Side-chain edits to a minibinder against a ferritin/DPS domain-containing protein

The surface that this minibinder covered on its target, a ferritin/DPS domain-containing protein, combined a glycine-containing loop with the sides of several helices. It offered aromatic and aliphatic side chains, accessible backbone and some charged groups.

Target sequence: MAELDKAQTVAALNRILEAELAGVVRYTHYSFLVFGFGRIPIVSWLNAQADESLMHARAAGEWITALGAYPSLAIGPLLDSHQHDIGAMLRESLESERAALNLYRDLLKLVADRSVALEEYARDMIRIEETHLAEVDKMLRKPGDLQAYSPR

Starting binder, 90 residues: DEEIDQIIGALRIFANAGPRAKPTLEVGEAVLMAAKRLLELLPEEEREKAKERADEVEEAYYEWVEHGLDEEYGEAKYEAVARFLEKRPR

Structure prediction before any mutation:
Amino acid sequence: MAELDKAQTVAALNRILEAELAGVVRYTHYSFLVFGFGRIPIVSWLNAQADESLMHARAAGEWITALGAYPSLAIGPLLDSHQHDIGAMLRESLESERAALNLYRDLLKLVADRSVALEEYARDMIRIEETHLAEVDKMLRKPGDLQAYSPR
Amino acid sequence: DEEIDQIIGALRIFANAGPRAKPTLEVGEAVLMAAKRLLELLPEEEREKAKERADEVEEAYYEWVEHGLDEEYGEAKYEAVARFLEKRPR
């Protein structure tokens, strides 16, 4: 088994931590801006997304300290937008989820065949994020469209 | 119309994410009210078919509530909302 590059692995985990904490802020911010008849179900979903993002951030943080490093105190990129439209929120969420998925894929490249536990973590998170991406994508499709959402 | 689009979005979220999220009674009630509001906003010629589908949503909601919010009985409510959102009958 090849030796793990701890410094690069910690850097990748910190990018994940920062992105997941940015997700907490972003989903929470959306929840304050939903008004009208659709508010309750939409806010419930947004709060659940913020909760999941925090849970994922905690997992990354625990791995960082397990590797003997300090977790980042930075927050990842935040959108400077104030969306009220659920379609816009979902489109922004789709982009953010794709970015997060790529961060976990980068982690897998660093840990595969080098740490069984970190490899299992990265694979599990990829599965979870792909499932979440598919959910958001389906919400954006027109009724009856079988093909994945494609912005134009 | 923005109100219609928002209501449709809320119903889509419920139908697609609800099974995993296991919604509360409050969310379920809000979904039923949103479906009824959407019915009010539809053109007259569309309302009769939409009312049948909205009645199915309401029936599934009360079945779920009658069985103590048991998700075994709750699966029907997600399917009923999905059918309500479709433009063509099955």
């Amino acid at each position: 088994m090849a030796e793990l590059d701890k410094a690069q692995t910690v850097a990748a985990l910190n990018r994940i931590l920062e992105a997941e904490l940015a997700g907490v802020v972003r989903y929470t911010h959306y929840s304050f801006l939903v008004f009208g008849f659709g508010r309750i179900p939409i806010v419930s979903w947004l709060n659940a997304q913020a909760d999941e993002s925090l849970m994922h951030a905690r997992a990354a943080g625990e791995w960082i300290t397990a590797l003997g490093a300090y977790p980042s105190l930075a927050i990842g990129p935040l959108l400077d937008s104030h969306q009220h439209d659920i379609g816009a929120m979902l489109r922004e969420s789709l982009e953010s989820e794709r970015a997060a998925l790529n961060l976990y894929r980068d982690l897998l490249k660093l840990v595969a065949d080098r740490s069984v536990a970190l490899e299992e973590y990265a694979r599990d998170m990829i599965r979870i994020e792909e499932t979440h991406l598919a959910e958001v994508d389906k919400m954006l499709r027109k009724p009856g469209d079988l093909q994945a959402y494609s912005p134009r | 119309d923005e109100e219609i689009d928002q209501i449709i979005g809320a119903l889509r979220i419920f139908a697609n994410a609800g099974p995993r999220a296991k919604p509360t009674l409050e969310v379920g009630e809000a979904v039923l009210m949103a479906a009824k509001r959407l019915l009010e906003l539809l053109p007259e010629e569309e309302r009769e078919k939409a009312k049948e589908r909205a009645d199915e949503v309401e029936e599934a909601y009360y079945e779920w509530v009658e069985h103590g919010l048991d998700e075994e009985y709750g699966e029907a409510k997600y399917e009923a909302v999905a059918r309500f959102l479709e433009k063509r009958p099955r």

All structures and binding outcomes here were computed, not measured.

In the starting model, the binder's first helix placed Gln6 and Ile7 against the target loop around Phe37, and Ala10 and Ile13 against a nonpolar patch around target Ile42. Binder Arg12 hydrogen-bonded to the backbone of target Met139, and binder Arg20 formed salt bridges with target Glu52 and Glu135. The second helix covered target Phe37, Ile40 and Pro41. Each mutant was built from, and compared with, the best design so far, called the working design.

Predicted binding affinity following Asn16Ile turned out much higher. On the binder's first helix, Asn16 had only grazed target Glu135 and Lys138, whereas isoleucine packed against both and against Met139. Charged residues have nonpolar stems, and a hydrophobic side chain probably suited those stems and the methionine better than an amide did. This mutant became the working design.

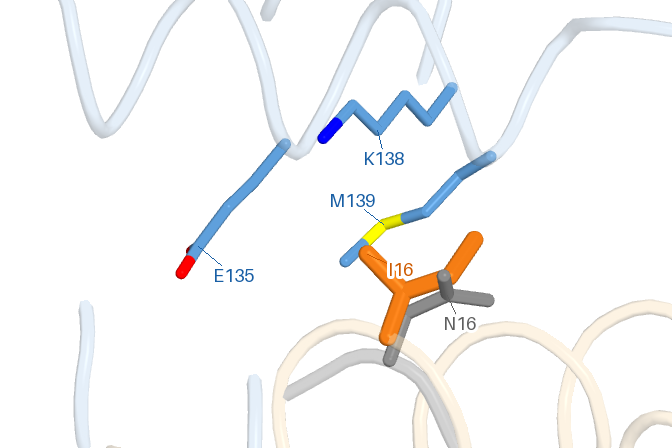
Asn16Ile, with the old side chain in gray, the new one in orange and target Glu135, Lys138 and Met139 in blue. Here and below, any dashes link polar atoms that lie close in one sampled model; the text counts only contacts that most of the models share.

Against this target, the Pro43Leu+Phe84Trp mutant was predicted to be a far worse binder than the working design. Neither binder residue, Pro43 in a loop or Phe84 in the fourth helix, had made steady contact with the target, and the mutant could not be placed with confidence. Losing a rigid proline or enlarging an aromatic ring may have disturbed the binder's fold. Both edits were dropped.

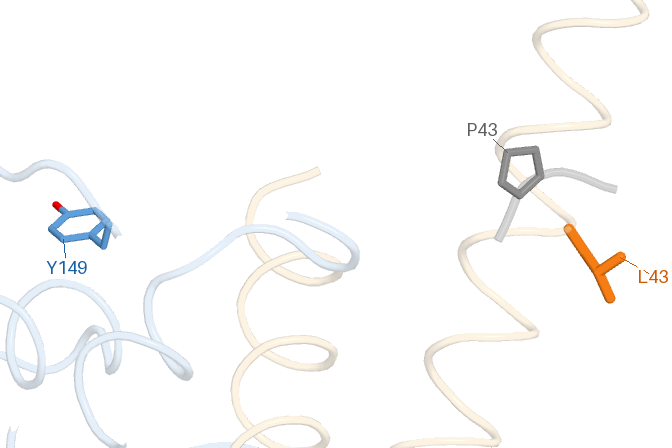
Pro43Leu, shown with target Tyr149.

When introduced into the binder, Glu86Val severely impaired modelled binding and was discarded. This fourth-helix position had no lasting target contact with either side chain, so the contacts did not explain the loss. Valine is a poorer helix former than glutamate, which might have contributed.

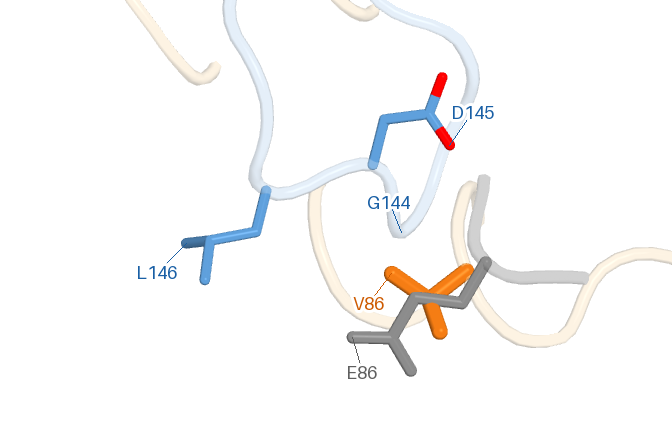
Glu86Val, shown with target Gly144, Asp145 and Leu146.

The Ile16Ser+Arg88Ile mutant was expected to bind less strongly and was not kept. Binder Ser16 still lay against target Met139 but gave up the packing with Glu135 and Lys138, and binder Arg12 lost its backbone hydrogen bond. Binder position 88, in a loop, made no steady contact before or after. The small polar serine was the likelier cause, though it was not tested alone.

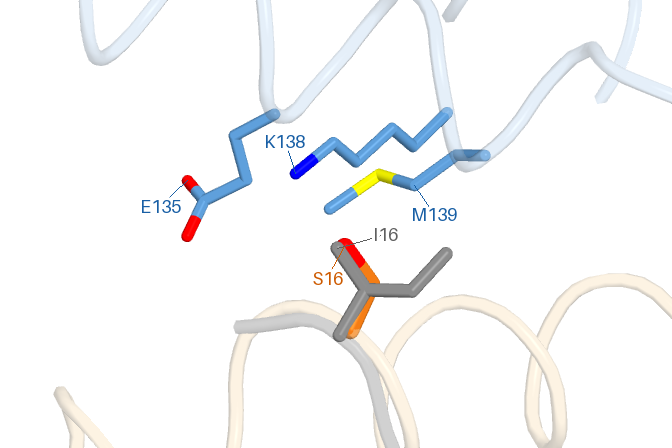
Ile16Ser, shown with target Glu135, Lys138 and Met139.

With Val31Ile+Arg53His, binding dropped, according to the model, and the working design stayed as it was. On the binder's second helix, Ile31 rested on target Pro41 as valine had, but neighbouring Ala30 lost its contact with that proline. Binder position 53, in the third helix, engaged the target in neither form. The extra carbon at 31 may have nudged the second helix, although an indirect effect of His53 remained possible.

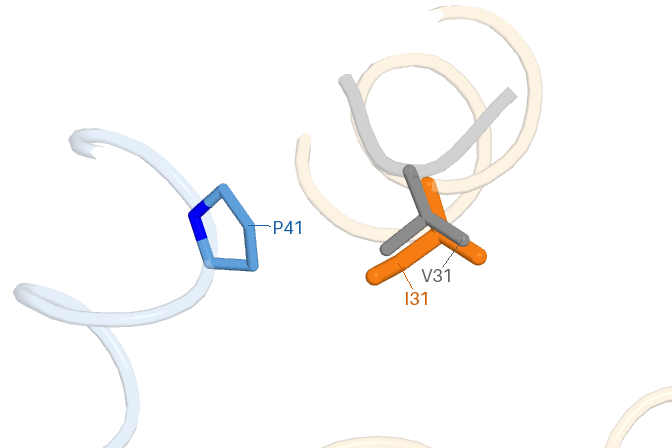
Val31Ile, shown with target Pro41.

The predicted outcome for Leu42Glu+Glu86Leu, relative to the working design, was a large loss. Neither the binder's loop residue Leu42 nor its fourth-helix Glu86 had held a target contact, and no reliable bound arrangement emerged for the mutant. Exchanging nonpolar and charged side chains could have destabilized the binder itself. The pair was set aside.

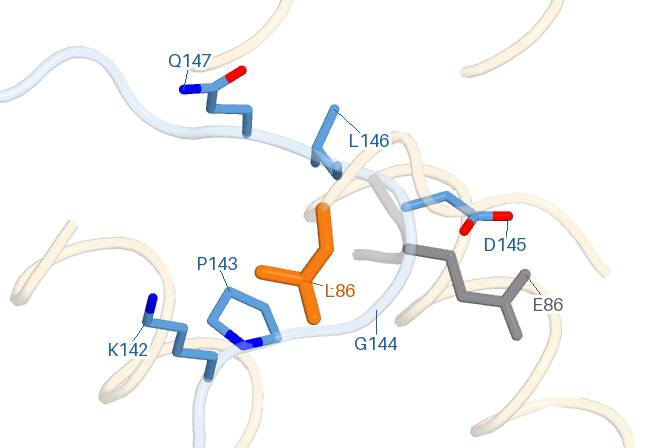
Glu86Leu, with the mutant laid onto the earlier design's pose, shown with target Lys142, Pro143, Gly144, Asp145, Leu146 and Gln147.

Computed affinity following Gly9Tyr came out higher. Lacking a side chain, Gly9 on the binder's first helix had scarcely reached target Ile86. Tyrosine spread across target Ile86, Gly87 and Leu90, and its broad ring presumably covered nonpolar surface that had been left open. Replacing glycine may also have steadied the helix. The edit joined Asn16Ile in the working design.

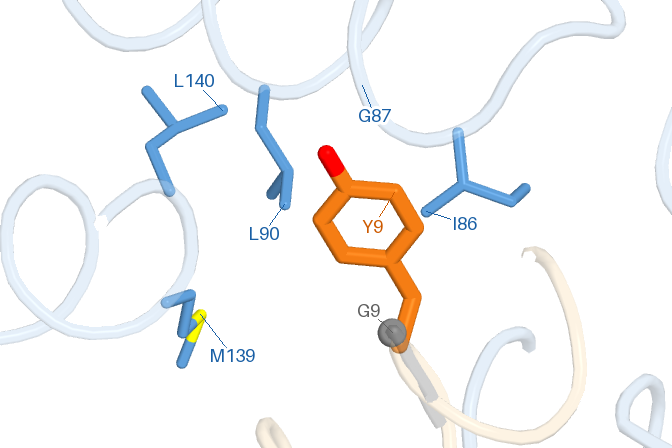
Gly9Tyr, shown with target Ile86, Gly87, Leu90, Met139 and Leu140.

The Ala17Asn mutant was predicted to be about as good a binder as the working design. Ala17, on the first helix, had brushed target Trp45, Glu135 and Met139, while asparagine packed against Trp45 and hydrogen-bonded to Glu135. The cost of stripping water from those polar groups may have cancelled the benefit of the new bond. Alanine was retained.

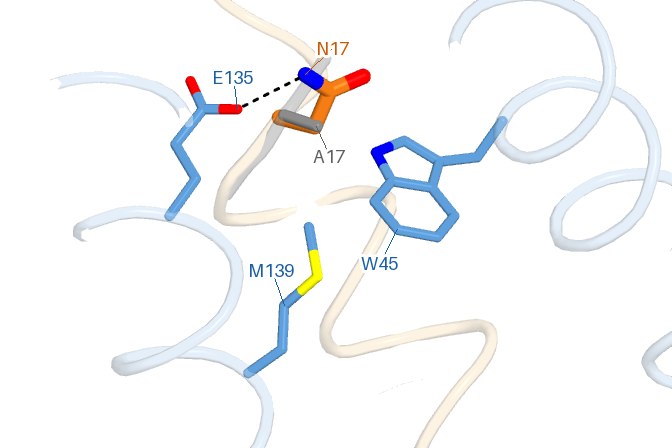
Ala17Asn, shown with target Trp45, Glu135 and Met139.

Introduced into the binder's second helix, Val31Phe greatly impaired predicted binding. Valine had sat against target Pro41, but with phenylalanine the model found no trustworthy placement for the binder. Together with the earlier isoleucine mutant, this suggested little room for anything larger than valine, which stayed in place.

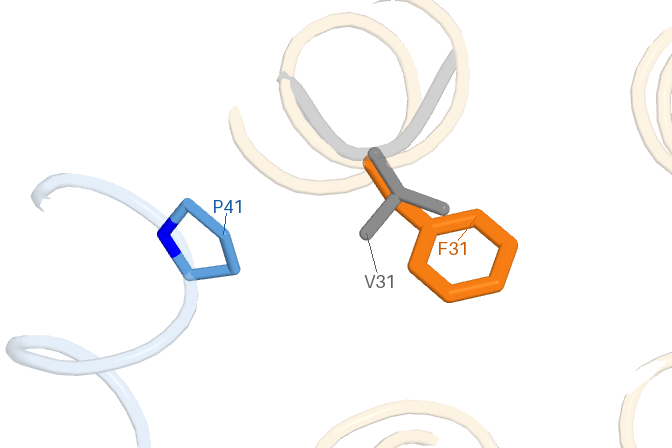
Val31Phe, shown with target Pro41.

The Tyr9Lys+Glu86Asp mutant probably bound less strongly, by the model's estimate, and was dropped. Binder Lys9 reached the same target residues as tyrosine, Ile86, Gly87 and Leu90, and binder Arg12 gained a hydrogen bond to the backbone of target Lys138. Binder Glu86 had lightly touched target Pro143, while aspartate made no steady contact. A flexible, charged lysine may cover a nonpolar patch less well than a ring, but binder position 86 had already proved sensitive and could have contributed.

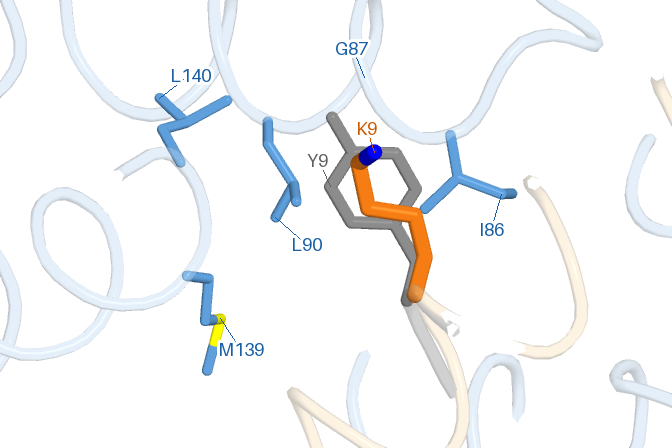
Tyr9Lys, shown with target Ile86, Gly87, Leu90, Met139 and Leu140.

When Arg20Glu+Val27Ala was tried, modelled binding fell steeply. On the binder's first helix, Glu20 lost arginine's salt bridges to target Glu52 and Glu135 and only skimmed the latter, putting a negative charge near an acidic site. On the second helix, Ala27 gave up valine's packing with target Pro41 for faint contact with Ile40 and Ser44. Both changes plausibly hurt, and neither was carried forward.

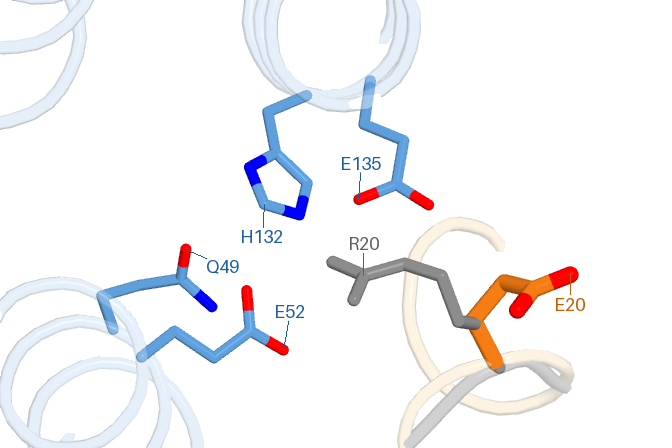
Arg20Glu, shown with target Gln49, Glu52, His132 and Glu135.

Set against the working design, the computed outcome for Arg12Glu+Val31Trp was a heavy loss. Binder Arg12 had hydrogen-bonded to the backbone of target Met139, and binder Val31 had leaned on target Pro41. The mutant's position was too uncertain to read new contacts. Glutamate cannot replace arginine as a hydrogen-bond donor, and tryptophan probably crowded the proline, so either edit could have been responsible. Both were discarded.

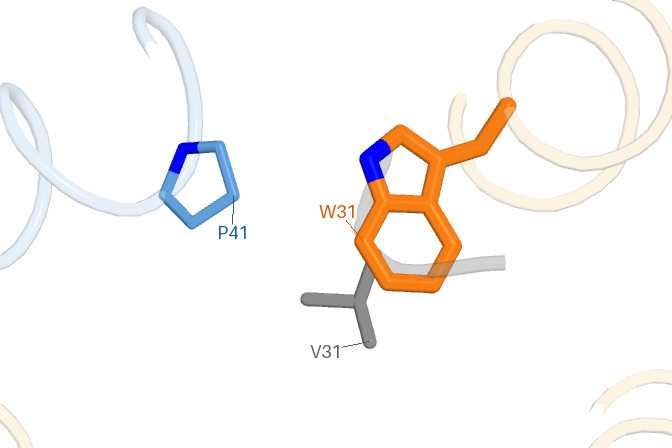
Val31Trp, with the mutant laid onto the earlier design's pose, shown with target Pro41.

Predicted affinity following Gln6Thr+Tyr9Met turned out lower, leaving the working design unchanged. Binder Gln6 had hydrogen-bonded to the backbone of target Phe35 and Gly38 and packed against Gly36 and Gly38, whereas the shorter threonine made only glancing contacts. Binder Met9 kept target Ile86 and Leu90 but lost Gly87. Thinner coverage at either first-helix position could have accounted for the decline.

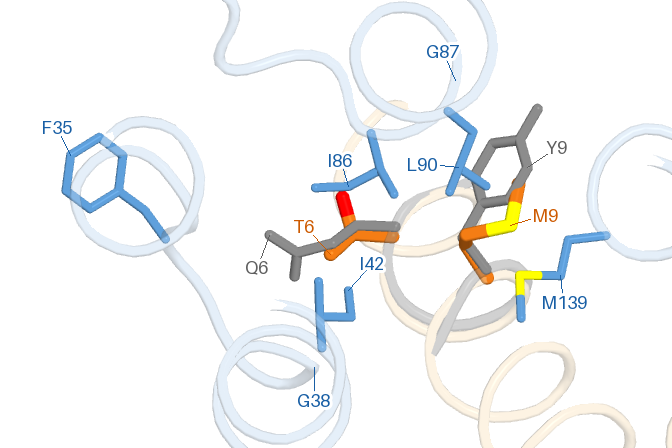
Gln6Thr+Tyr9Met, shown with target Phe35, Gly38, Ile42, Ile86, Gly87, Leu90 and Met139.

In the model, the Arg90Leu mutant bound the target about as well as the working design. This was the binder's last residue, and neither side chain held a contact with the target, which probably explained why removing its charge mattered so little. The edit was not adopted.

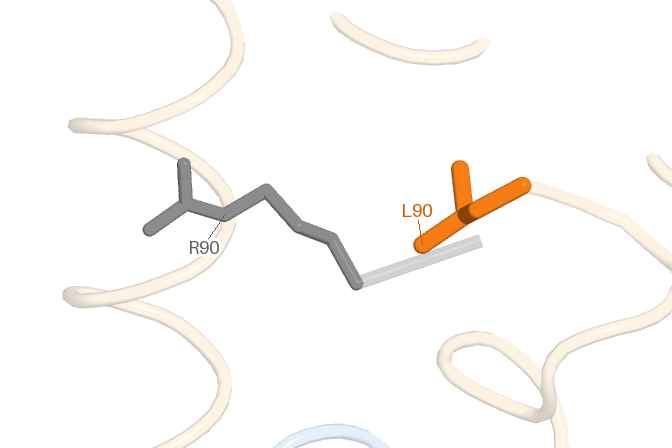
Arg90Leu, with the old binder laid onto the new pose and no target residue close enough to be drawn.

Placed in the binder's first helix, Ile7Glu sharply impaired predicted binding and was rejected. Isoleucine had packed against target Phe37, and the mutant yielded no dependable complex. A carboxylate is costly to bury against a phenyl ring, so this position appeared to need a nonpolar side chain.

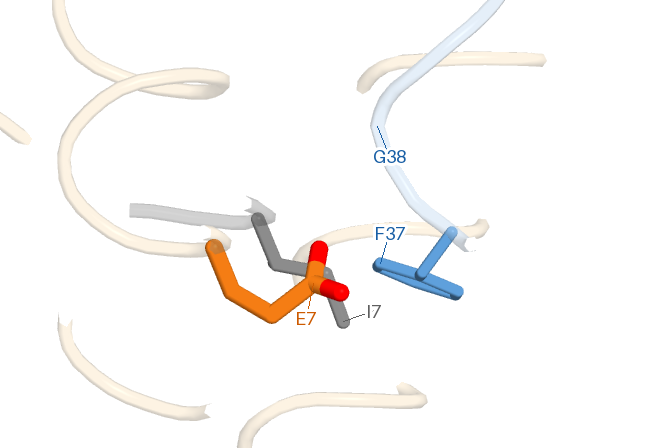
Ile7Glu, shown with target Phe37 and Gly38.

The Gln6Glu mutant was expected to bind about as strongly as the working design. Binder Glu6 preserved the packing with target Gly36 and Gly38, while the backbone hydrogen bonds shifted from target Phe35 and Gly38 to Phe37 and Gly38. Backbone NH groups can satisfy a carboxylate, which may be why the charge was tolerated here, unlike at binder position 7. The working design kept glutamine.

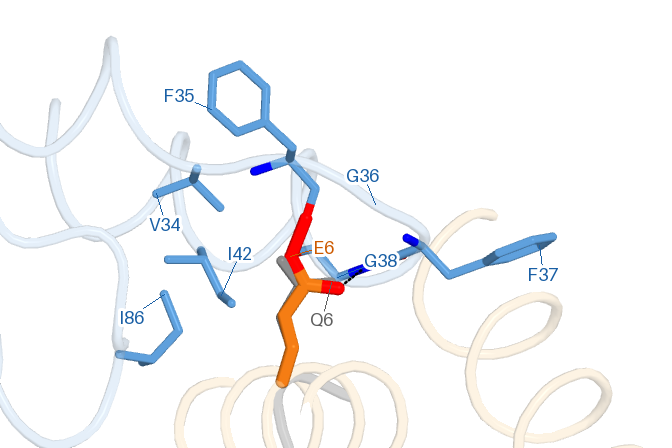
Gln6Glu, shown with target Val34, Phe35, Gly36, Phe37, Gly38, Ile42 and Ile86.

With Ile7Met+Ala21Tyr, binding rose, according to the model. Binder Met7 maintained the nonpolar contact with target Phe37. Farther along the first helix, where Ala21 had made no steady contact, tyrosine packed against target Trp45 and Ala48. Binder Ala17 and Met33 also settled against target Trp45 and Phe37, respectively, while binder Ala10 lost target Gly38. The added ring seemed the likelier source of the gain, but it was not isolated. Both edits entered the working design.

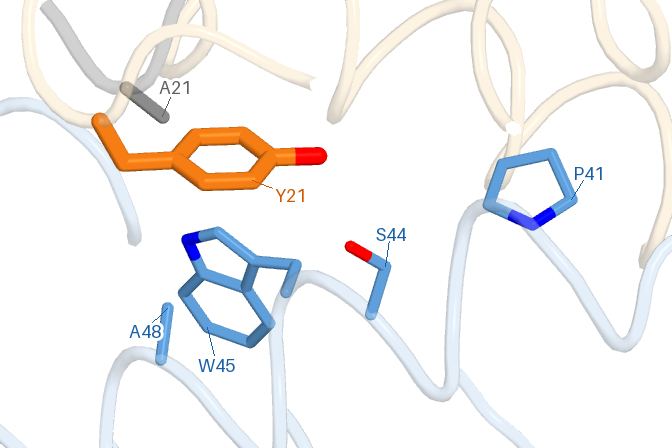
Ala21Tyr, shown with target Pro41, Ser44, Trp45 and Ala48.

The predicted outcome for Gln6Leu+Tyr21Trp, compared with that working design, was a gain. Binder Leu6 surrendered glutamine's hydrogen bonds to the target loop but stayed against Gly36 and Gly38 and added target Ile42 and Ile86. Binder Trp21 kept target Trp45 and traded Ala48 for Ser44, and binder Glu3 came to rest on target Phe37. Broader nonpolar packing may have outweighed the lost bonds, though the share of each edit was unknown. Both were kept.

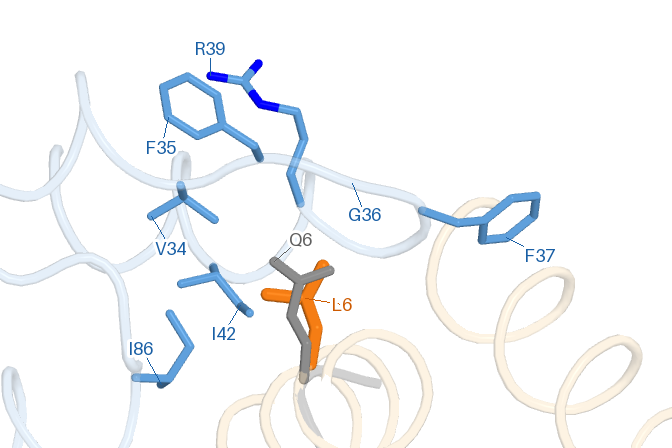
Gln6Leu, shown with target Val34, Phe35, Gly36, Phe37, Arg39, Ile42 and Ile86.

This last mutant was the best design overall, differing from the start by Gln6Leu+Ile7Met+Gly9Tyr+Asn16Ile+Ala21Trp. It was predicted to bind far better than the starting binder, and its interface was modelled with confidence.

Final binder sequence: DEEIDLMIYALRIFAIAGPRWKPTLEVGEAVLMAAKRLLELLPEEEREKAKERADEVEEAYYEWVEHGLDEEYGEAKYEAVARFLEKRPR

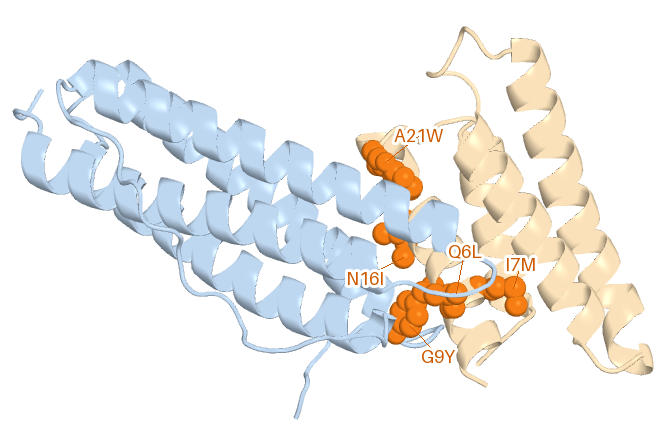
The whole final complex, with the target in pale blue, the binder in pale orange and the side chains that differ from the start as orange spheres.

For this target, the predictions favored a binder whose first helix presented a broad nonpolar face. That meant isoleucine at 16 against target Met139 and the stems of Glu135 and Lys138, tyrosine at 9 over target Ile86, Gly87 and Leu90, and isoleucine or methionine at 7 against target Phe37. Leucine at 6 and a large aromatic at 21, beside target Trp45, were also favored, though only in paired edits. Binder Ala10 and Ile13 completed this face and were never varied.

The best-ranked designs also kept binder Arg20 opposite target Glu52 and Glu135, binder Arg12 at the backbone of target Met139, and compact valines at 27 and 31 against target Pro41. The predictions argued against extra bulk at binder position 31 and a negative charge at 7. With less certainty, because the edits came in pairs, they also disfavored acidic residues at 12 and 20 and a smaller side chain at 27. Finally, they favored leaving binder Leu42, Pro43, Phe84 and especially Glu86 alone, since mutants with edits there fared poorly even though those residues made little or no contact with the target.